# Designing a minibinder against ferrous iron transport protein A

The target, ferrous iron transport protein A from Actinomycetaceae: MRLCDCPIRTRIELTSVALPERSILRMQELGVRPGAHAVVTQHAGFGGLVLNIAGSRVAVDHRSARLIDADVIAAGSGGGVEASATAVAGR

The starting binder, 94 residues long: PTRLERILNRTQRRTRNFARRLKRKGELSREVRDLVDEFLEFIQSLAQNFAGGLQIYKGQAGIQKELLDEAEDIFEEVFQDFVRIARRIVRRNQ

Structure prediction before any mutation:
Amino acid sequence: MRLCDCPIRTRIELTSVALPERSILRMQELGVRPGAHAVVTQHAGFGGLVLNIAGSRVAVDHRSARLIDADVIAAGSGGGVEASATAVAGR
Amino acid sequence: PTRLERILNRTQRRTRNFARRLKRKGELSREVRDLVDEFLEFIQSLAQNFAGGLQIYKGQAGIQKELLDEAEDIFEEVFQDFVRIARRIVRRNQ
């Protein structure tokens, strides 16, 4: 899903950064790269959002957040728990 | 001051001026003050994001100019979004 659509207080894994190359490197310096884990700590009232990446607070504007993809990380790692989580998501 | 610092400082001034106008009209509620504080903190973090980009491209004036043009555009966009939301809160409280 797009980063701008990720729920608050949710652990995510960043999967792509579809920005111009100069902006990709800028984001990488902040820890915003594919494979990074983050927590969405805040949706700003004006459309941006704030991530916690490895303990650092990173502000992302709404335009950039539309061009960054992430997946929500499920908590459980047991086989039965994964099946239950999948069944719940399927509802 | 650097061009990035000028962009940040201008946006901070515009935000504070906007808040002062609302205060004079009796429209600077706690909710709007919290939004102002949130926005001021956000644009400082956003400026740090761009400062990192400028450091990466040190010595590449063309790319630095593109980053600064992008920053100027993004700072204007987030400021207009902030104003829109703040005015919506003011209308809701009338």

The site on the target includes a helix bearing Arg22, Arg26, Glu29 and Leu30, strands bearing Val50 and Arg57 through Val60, a loop bearing Gly45 and Phe46, and the charged residues Asp61 and Arg63. The binder meets it with helices 2 and 3. All structures and binding effects here are computed predictions, not measurements.

Each trial alters the current lead, the best binder so far. Residues belong to the binder unless marked as the target's.

## Trial 1: I74R and F82E

Q: In helix 3, Ile74 rests on target Asp61 and Arg63, and Phe82 on target Phe46. How do I74R and F82E affect predicted binding strength?

A: Predicted strength decreases, so the starting design remains the current lead. The variant cannot be placed reliably on the target. Charging two hydrophobic contacts may spoil their packing, though neither change is isolated.

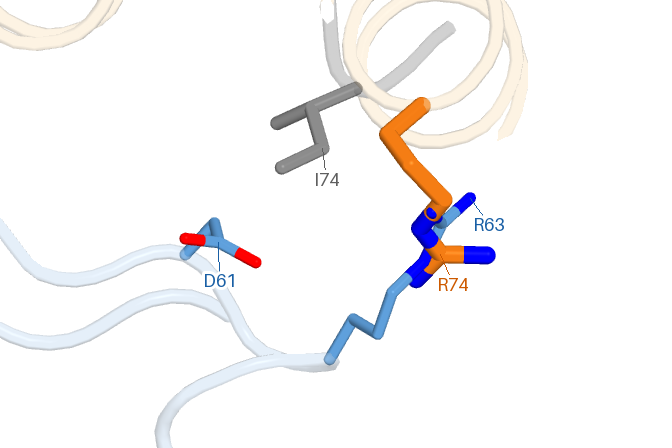
I74R overlaid on the earlier design's pose, with the old side chain gray, the new one orange, and target Asp61 and Arg63 blue. Each close-up shows one of several predicted models, with close polar atoms joined by dashes; the text counts only contacts that most of the models share.

## Trial 2: F42Y

Q: Phe42 in helix 2 nestles among target Phe46, Gly48, Ala59 and Val60. Were the binder to carry F42Y, how would it fare against the current lead?

A: Likely worse, and the change is dropped. No dependable binding arrangement emerges. Tyrosine adds only a hydroxyl, suggesting that this largely nonpolar pocket lacks room or a hydrogen-bond partner for it.

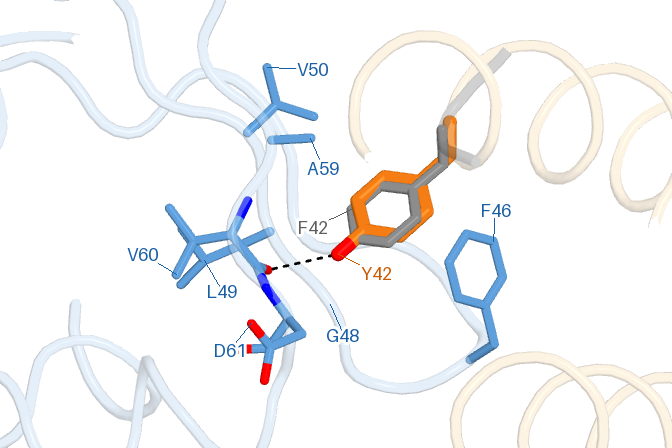
F42Y among target Phe46, Gly48, Ala59 and Val60.

## Trial 3: E38W and Y57E

Q: In helix 2, Glu38 hydrogen-bonds to the target's Gln42 and Gly45 backbone and touches its Ala44 and Phe46. Tyr57 lies against target Arg22 and Leu25. Would you expect E38W and Y57E to help engagement?

A: No, they are predicted to hinder it, and both are dropped. The variant's placement is uncertain. Tryptophan's bulk, lost hydrogen bonds or the new charge at position 57 could each contribute.

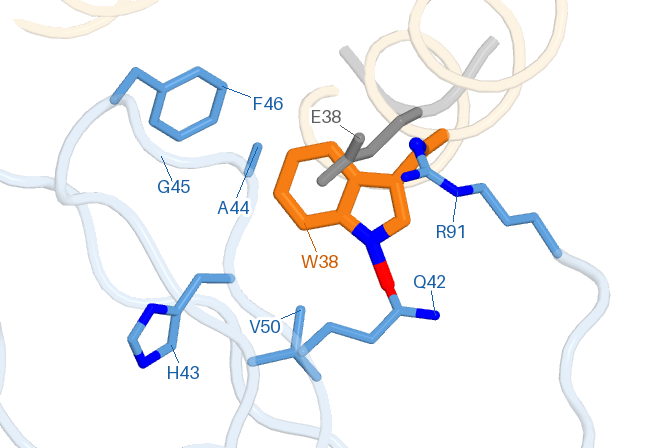
E38W beside target Gln42, Ala44, Gly45 and Phe46.

## Trial 4: S45I

Q: Ser45 in helix 2 only grazes target Ala59. Any binding penalty from S45I?

A: None; it brings a large predicted bonus and enters the current lead. Ile45 sits against target Val50, Arg57 and Ala59. Nearby, Phe42 reaches target Leu49, Leu46 meets target Ala59, and Asn49 gains a hydrogen bond to the target's Arg57 backbone, although Glu38 and Ile56 lose some contacts. The branched hydrocarbon probably fills space over the strands that small, polar serine leaves open.

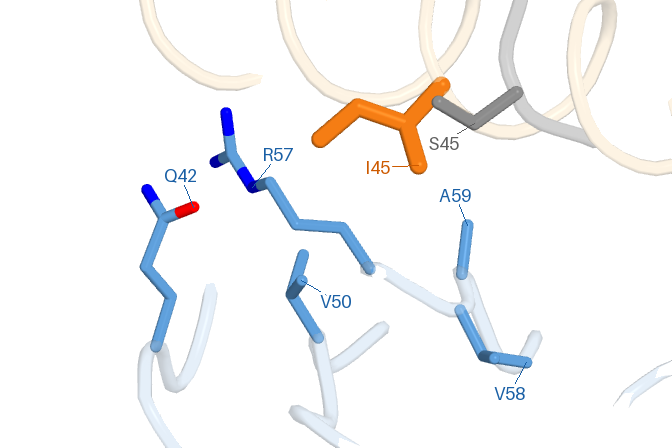
S45I with target Val50, Arg57 and Ala59.

## Trial 5: E70W and D81Y

Q: In helix 3, Glu70 hydrogen-bonds to target Ser23 and forms a salt bridge with target Arg26, while Asp81 brushes target Phe46 and His62. What impact do E70W and D81Y have?

A: Predicted binding strength falls sharply, and neither is kept. Trp70 leans on target Arg22, Ser23 and Arg26 without glutamate's polar bonds, and Tyr81 meets target His62. Large rings may fit this polar surface poorly, but the contacts do not establish a cause.

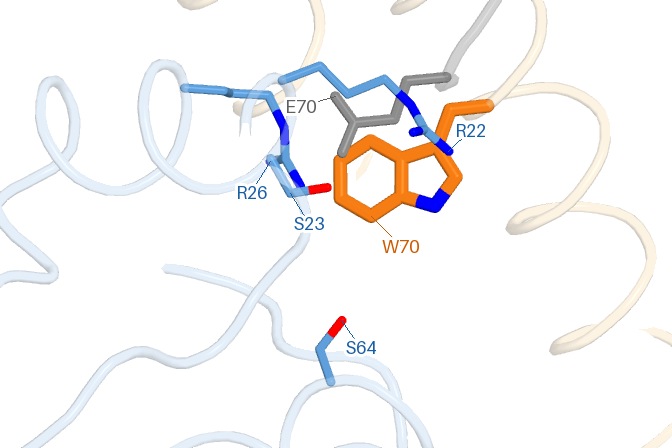
E70W near target Arg22, Ser23 and Arg26.

## Trial 6: F50Y

Q: Phe50 in helix 2 lies against target Arg26. How would a binder carrying F50Y compare with the current lead?

A: Likely on par, so Phe50 stays. Tyr50 keeps the contact and adds a hydrogen bond to the same arginine. That bond may merely replace one with water.

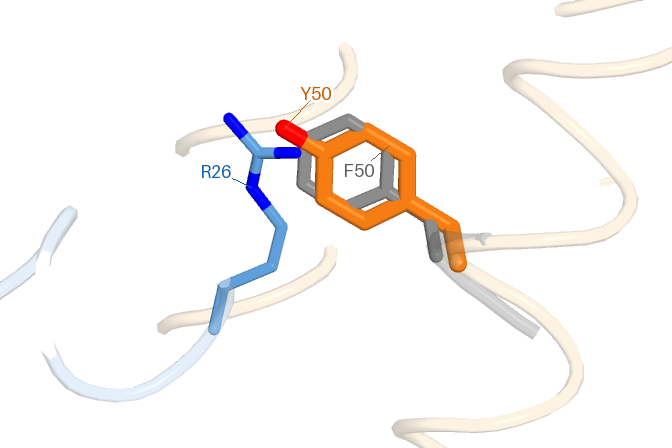
F50Y beside target Arg26.

## Trial 7: F39N and N49H

Q: In helix 2, Phe39 contacts target Phe46. Asn49 touches target Leu30 and hydrogen-bonds to the target backbone at Arg57 and Ala59. Should F39N and N49H help engagement?

A: No, they are expected to hinder it severely and are discarded. Asn39 loses the aromatic contact and only skims target Gly45. His49 touches target Leu30, Val58 and Ala59 but keeps only the backbone bond to Ala59. Either loss could matter.

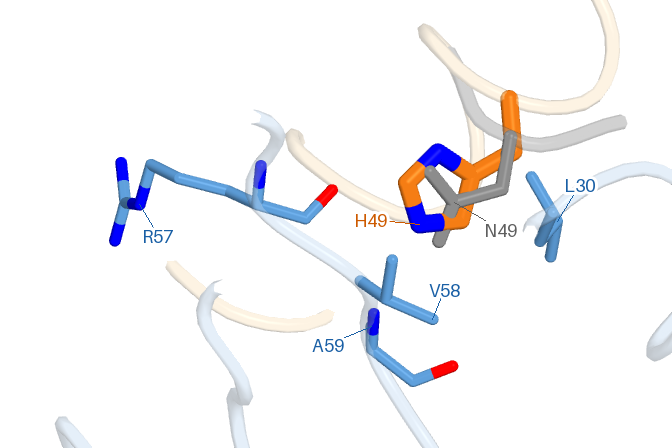
N49H with target Leu30, Arg57, Val58 and Ala59.

## Trial 8: Q12K

Q: Gln12 in helix 1 has no lasting target contact. Any binding penalty from Q12K?

A: None is predicted, and no bonus either, so Gln12 stays. Lys12 also finds no steady partner, and its charge is probably too distant to matter.

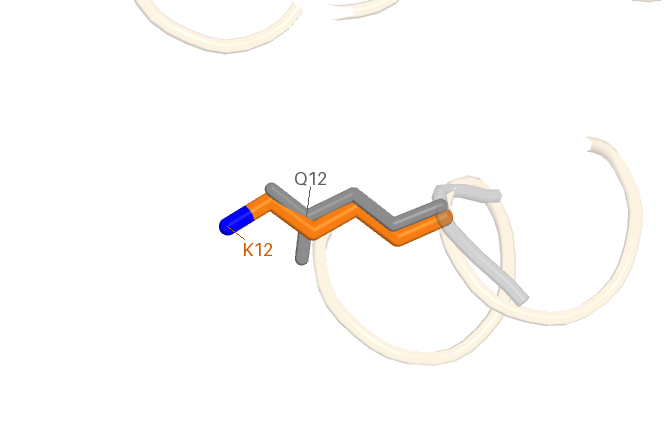
Q12K, with no target residue close enough to draw.

## Trial 9: Y57A and L67V

Q: Tyr57 now touches target Leu25 and hydrogen-bonds to target Glu29, while Leu67 in helix 3 contacts target Arg26. How do Y57A and L67V affect predicted binding strength?

A: It is essentially unaffected in the prediction, and the current lead stands. Neither smaller residue holds a target contact, while Ile45 and Asn49 both reach target Val58. The lost contacts may be dispensable, or the new ones may compensate.

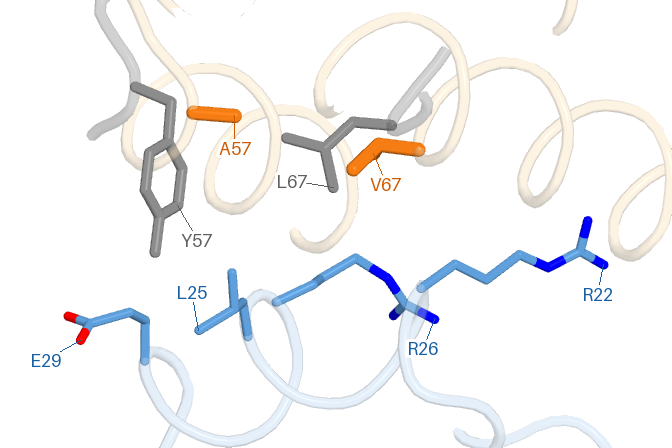
Y57A and L67V with target Arg22, Leu25, Arg26 and Glu29.

## Trial 10: N49V and F50L

Q: Asn49 bonds to the target backbone at Arg57 and Ala59, and Phe50 rests on target Arg26. Were the binder to carry N49V and F50L, how would it fare?

A: Likely far worse than the current lead, which stands. No trustworthy placement emerges. Valine cannot make asparagine's side-chain hydrogen bonds, a plausible cause, though losing the neighboring ring may also count.

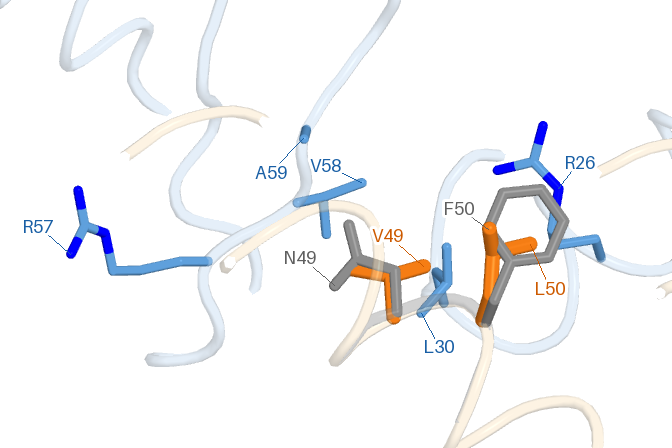
N49V and F50L overlaid on the earlier design's pose, with target Arg26, Leu30, Arg57 and Ala59.

## Trial 11: E38D and N49Y

Q: Glu38 touches target Ala44 and bonds to the target backbone at Gly45, as Asn49 does at target Arg57 and Ala59. Would you expect E38D and N49Y to help?

A: No, predicted engagement suffers greatly, and both are dropped. The new contacts cannot be assigned reliably. Aspartate may be too short to reach the loop, and tyrosine too large to fit against the strand.

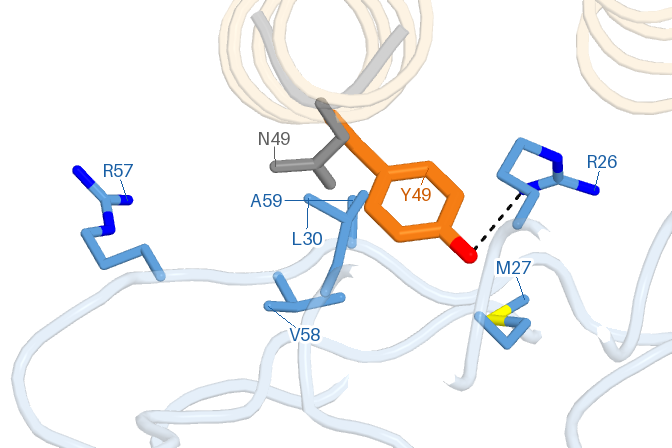
N49Y among target Arg26, Leu30, Arg57 and Ala59.

## Trial 12: G52R and I85G

Q: Gly52 in helix 2 has no stable target contact, and Ile85 in helix 3 touches target Phe46. Any binding penalty from G52R and I85G?

A: None; the pair is a predicted bonus, and both join the current lead. Arg52 just brushes target Glu29 and Leu30, Gly85 makes no steady contact, and Leu35 now reaches target Phe46. Arginine may stabilize the helix better than glycine, or packing around the target loop may adjust. These modest contact shifts leave the cause open.

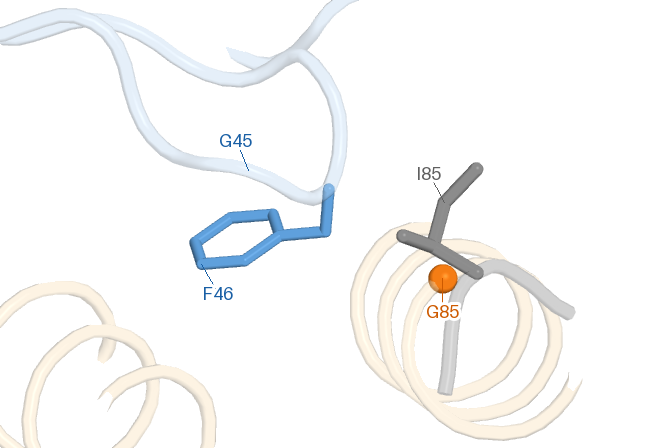
I85G near target Gly45 and Phe46.

## Trial 13: F50R and I74A

Q: Phe50 contacts target Arg26, and Ile74 contacts target Asp61. What is the impact of F50R and I74A?

A: Computed binding strength is about the same, so neither is adopted. Arg50 still lies against target Arg26 despite their like charges, and Ala74 loses contact. Both positions appear fairly tolerant.

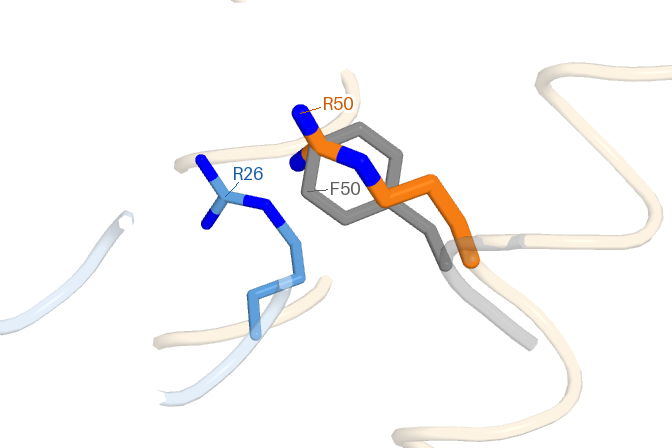
F50R beside target Arg26.

## Trial 14: L35S and Y57K

Q: Leu35 in helix 2 covers target Gly45 and Phe46, while Tyr57 meets target Leu25 and Glu29. How would a binder with L35S and Y57K fare?

A: Likely far worse than the current lead, so both are discarded. Lys57 forms a salt bridge with target Glu29. Ser35 still touches target Phe46, but Phe39 and Phe42 both lose that ring. A loosened aromatic cluster could explain the drop, although neither change is tested alone.

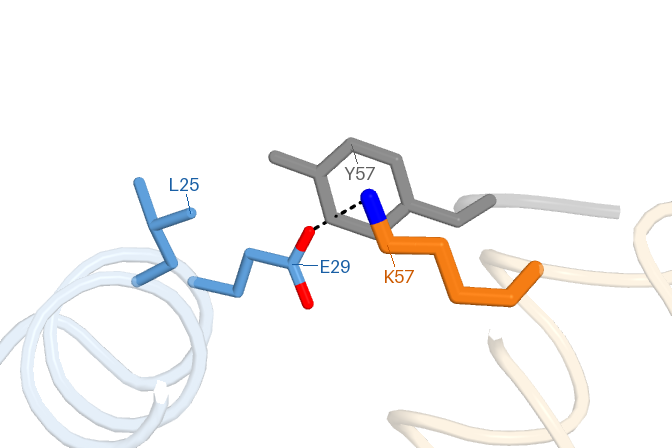
Y57K with target Leu25 and Glu29.

## Trial 15: I74F and E77S

Q: Ile74 touches target Asp61. Glu77, also in helix 3, sits near that like charge and forms a salt bridge with target Arg63. Should I74F and E77S help engagement?

A: No, modelled engagement seems unaffected, and neither is kept. Phe74 retains the contact, and Ser77 hydrogen-bonds to target Arg63. Relief of repulsion may offset the lost salt bridge.

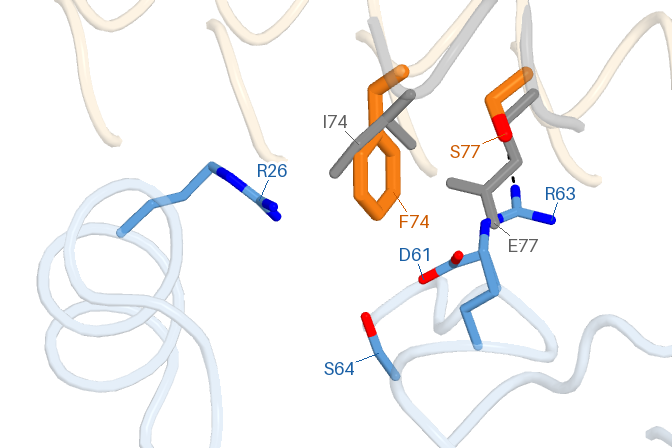
I74F and E77S near target Asp61 and Arg63.

## Trial 16: F50Y

Q: With Arg52 and Gly85 in place, Phe50 still rests on target Arg26. Any binding penalty from F50Y here?

A: The prediction shows neither penalty nor bonus, and Phe50 stays. Tyr50 again adds a hydrogen bond to target Arg26, apparently with little net benefit.

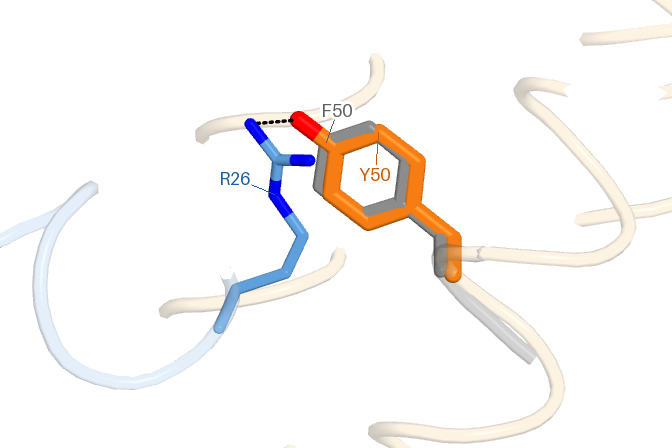
F50Y next to target Arg26.

## Trial 17: G53V and E66R

Q: Gly53 in helix 2 has no persistent target contact, and Glu66 in helix 3 grazes target Arg22. How do G53V and E66R affect predicted binding strength?

A: Predicted strength increases, and both enter the current lead. Val53 fits against target Arg26, Glu29 and Leu30, Arg66 has no steady partner, and Ile74 loses target Asp61. Filling space beside the target helix is a plausible reason, but the two changes are not separated.

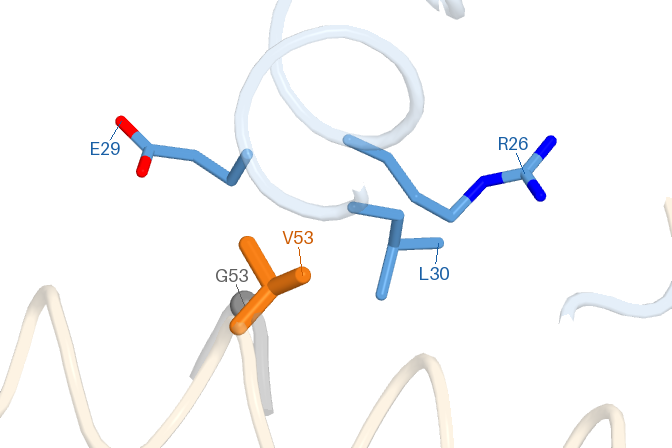
G53V with target Arg26, Glu29 and Leu30.

## Trial 18: R66Y and D69W

Q: In helix 3, Arg66 holds no target contact and Asp69 only skims target Arg22. Were the binder to carry R66Y and D69W, how would it fare?

A: Likely on par with the current lead, which stands. Both rings lie against target Arg22, and Tyr66 hydrogen-bonds to the target backbone at Glu21 and Arg22. These contacts may be too exposed to add much.

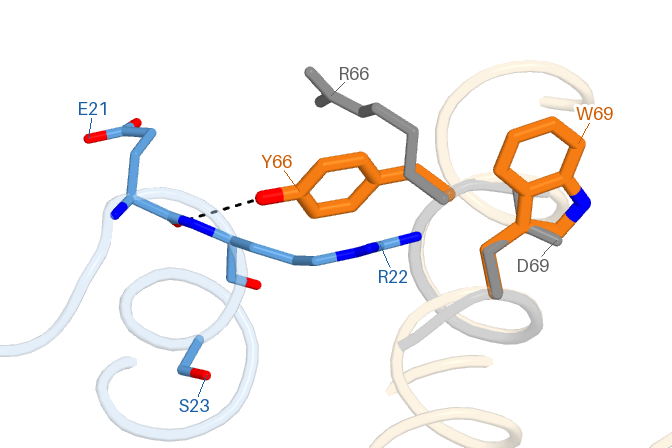
R66Y and D69W near target Glu21, Arg22 and Ser23.

## Trial 19: E70L and E77D

Q: Glu70 bonds to target Ser23 and Arg26, while Glu77 pairs with target Arg63 near target Asp61. Would you expect E70L and E77D to help?

A: No, predicted engagement seems unaffected, and neither is adopted. Leu70 trades the polar bonds for contact with target Arg22, Asp77 keeps the salt bridge, and Ile74 regains target Asp61. Glu70's bonds thus seem replaceable, so their loss alone is unlikely to explain trial 5.

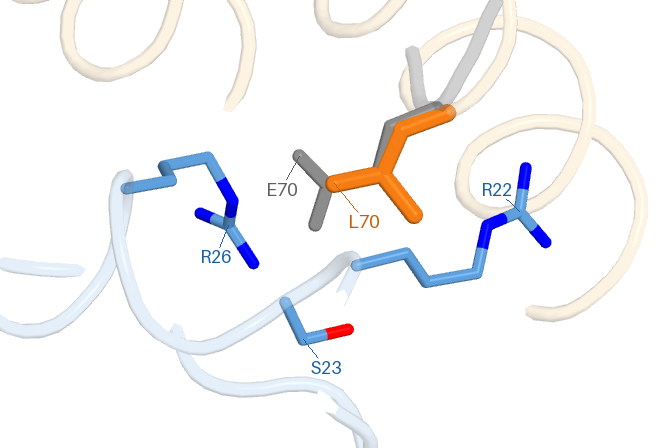
E70L with target Arg22, Ser23 and Arg26.

## The best design

The design from trial 17 carries S45I, G52R, G53V, E66R and I85G. It is predicted to bind far better than the start, with a confidently modelled interface.

Its sequence: PTRLERILNRTQRRTRNFARRLKRKGELSREVRDLVDEFLEFIQILAQNFARVLQIYKGQAGIQKRLLDEAEDIFEEVFQDFVRGARRIVRRNQ

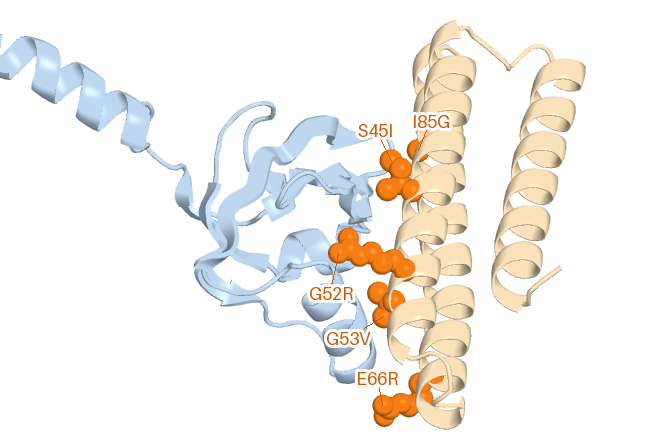
The whole final complex, with the target pale blue, the binder pale orange and side chains that differ from the start as orange spheres.

## What this target wants from a binder

The predictions favor close hydrophobic packing from helix 2 onto the target's strands. The clearest evidence supports isoleucine over serine at position 45 and phenylalanine over tyrosine at 42.

Paired changes suggest keeping Leu35, Phe39 and Phe82 around target Phe46, along with Asn49 and Glu38 for hydrogen bonds to the target backbone. Every variant altering one of these fares worse, though always alongside another change. Valine at 53, against the target helix, is favored together with Arg66, as is Arg52 together with Gly85.

Positions 50, 57, 67, 70, 74 and 77 each accept some substitutions, and extra contacts with target Arg22 or Arg26 do not reliably improve predicted binding. The predictions argue against adding a hydroxyl at 42, putting polar side chains in place of the hydrophobic ones around target Phe46, replacing Asn49, or placing large rings at 70 and 81 together.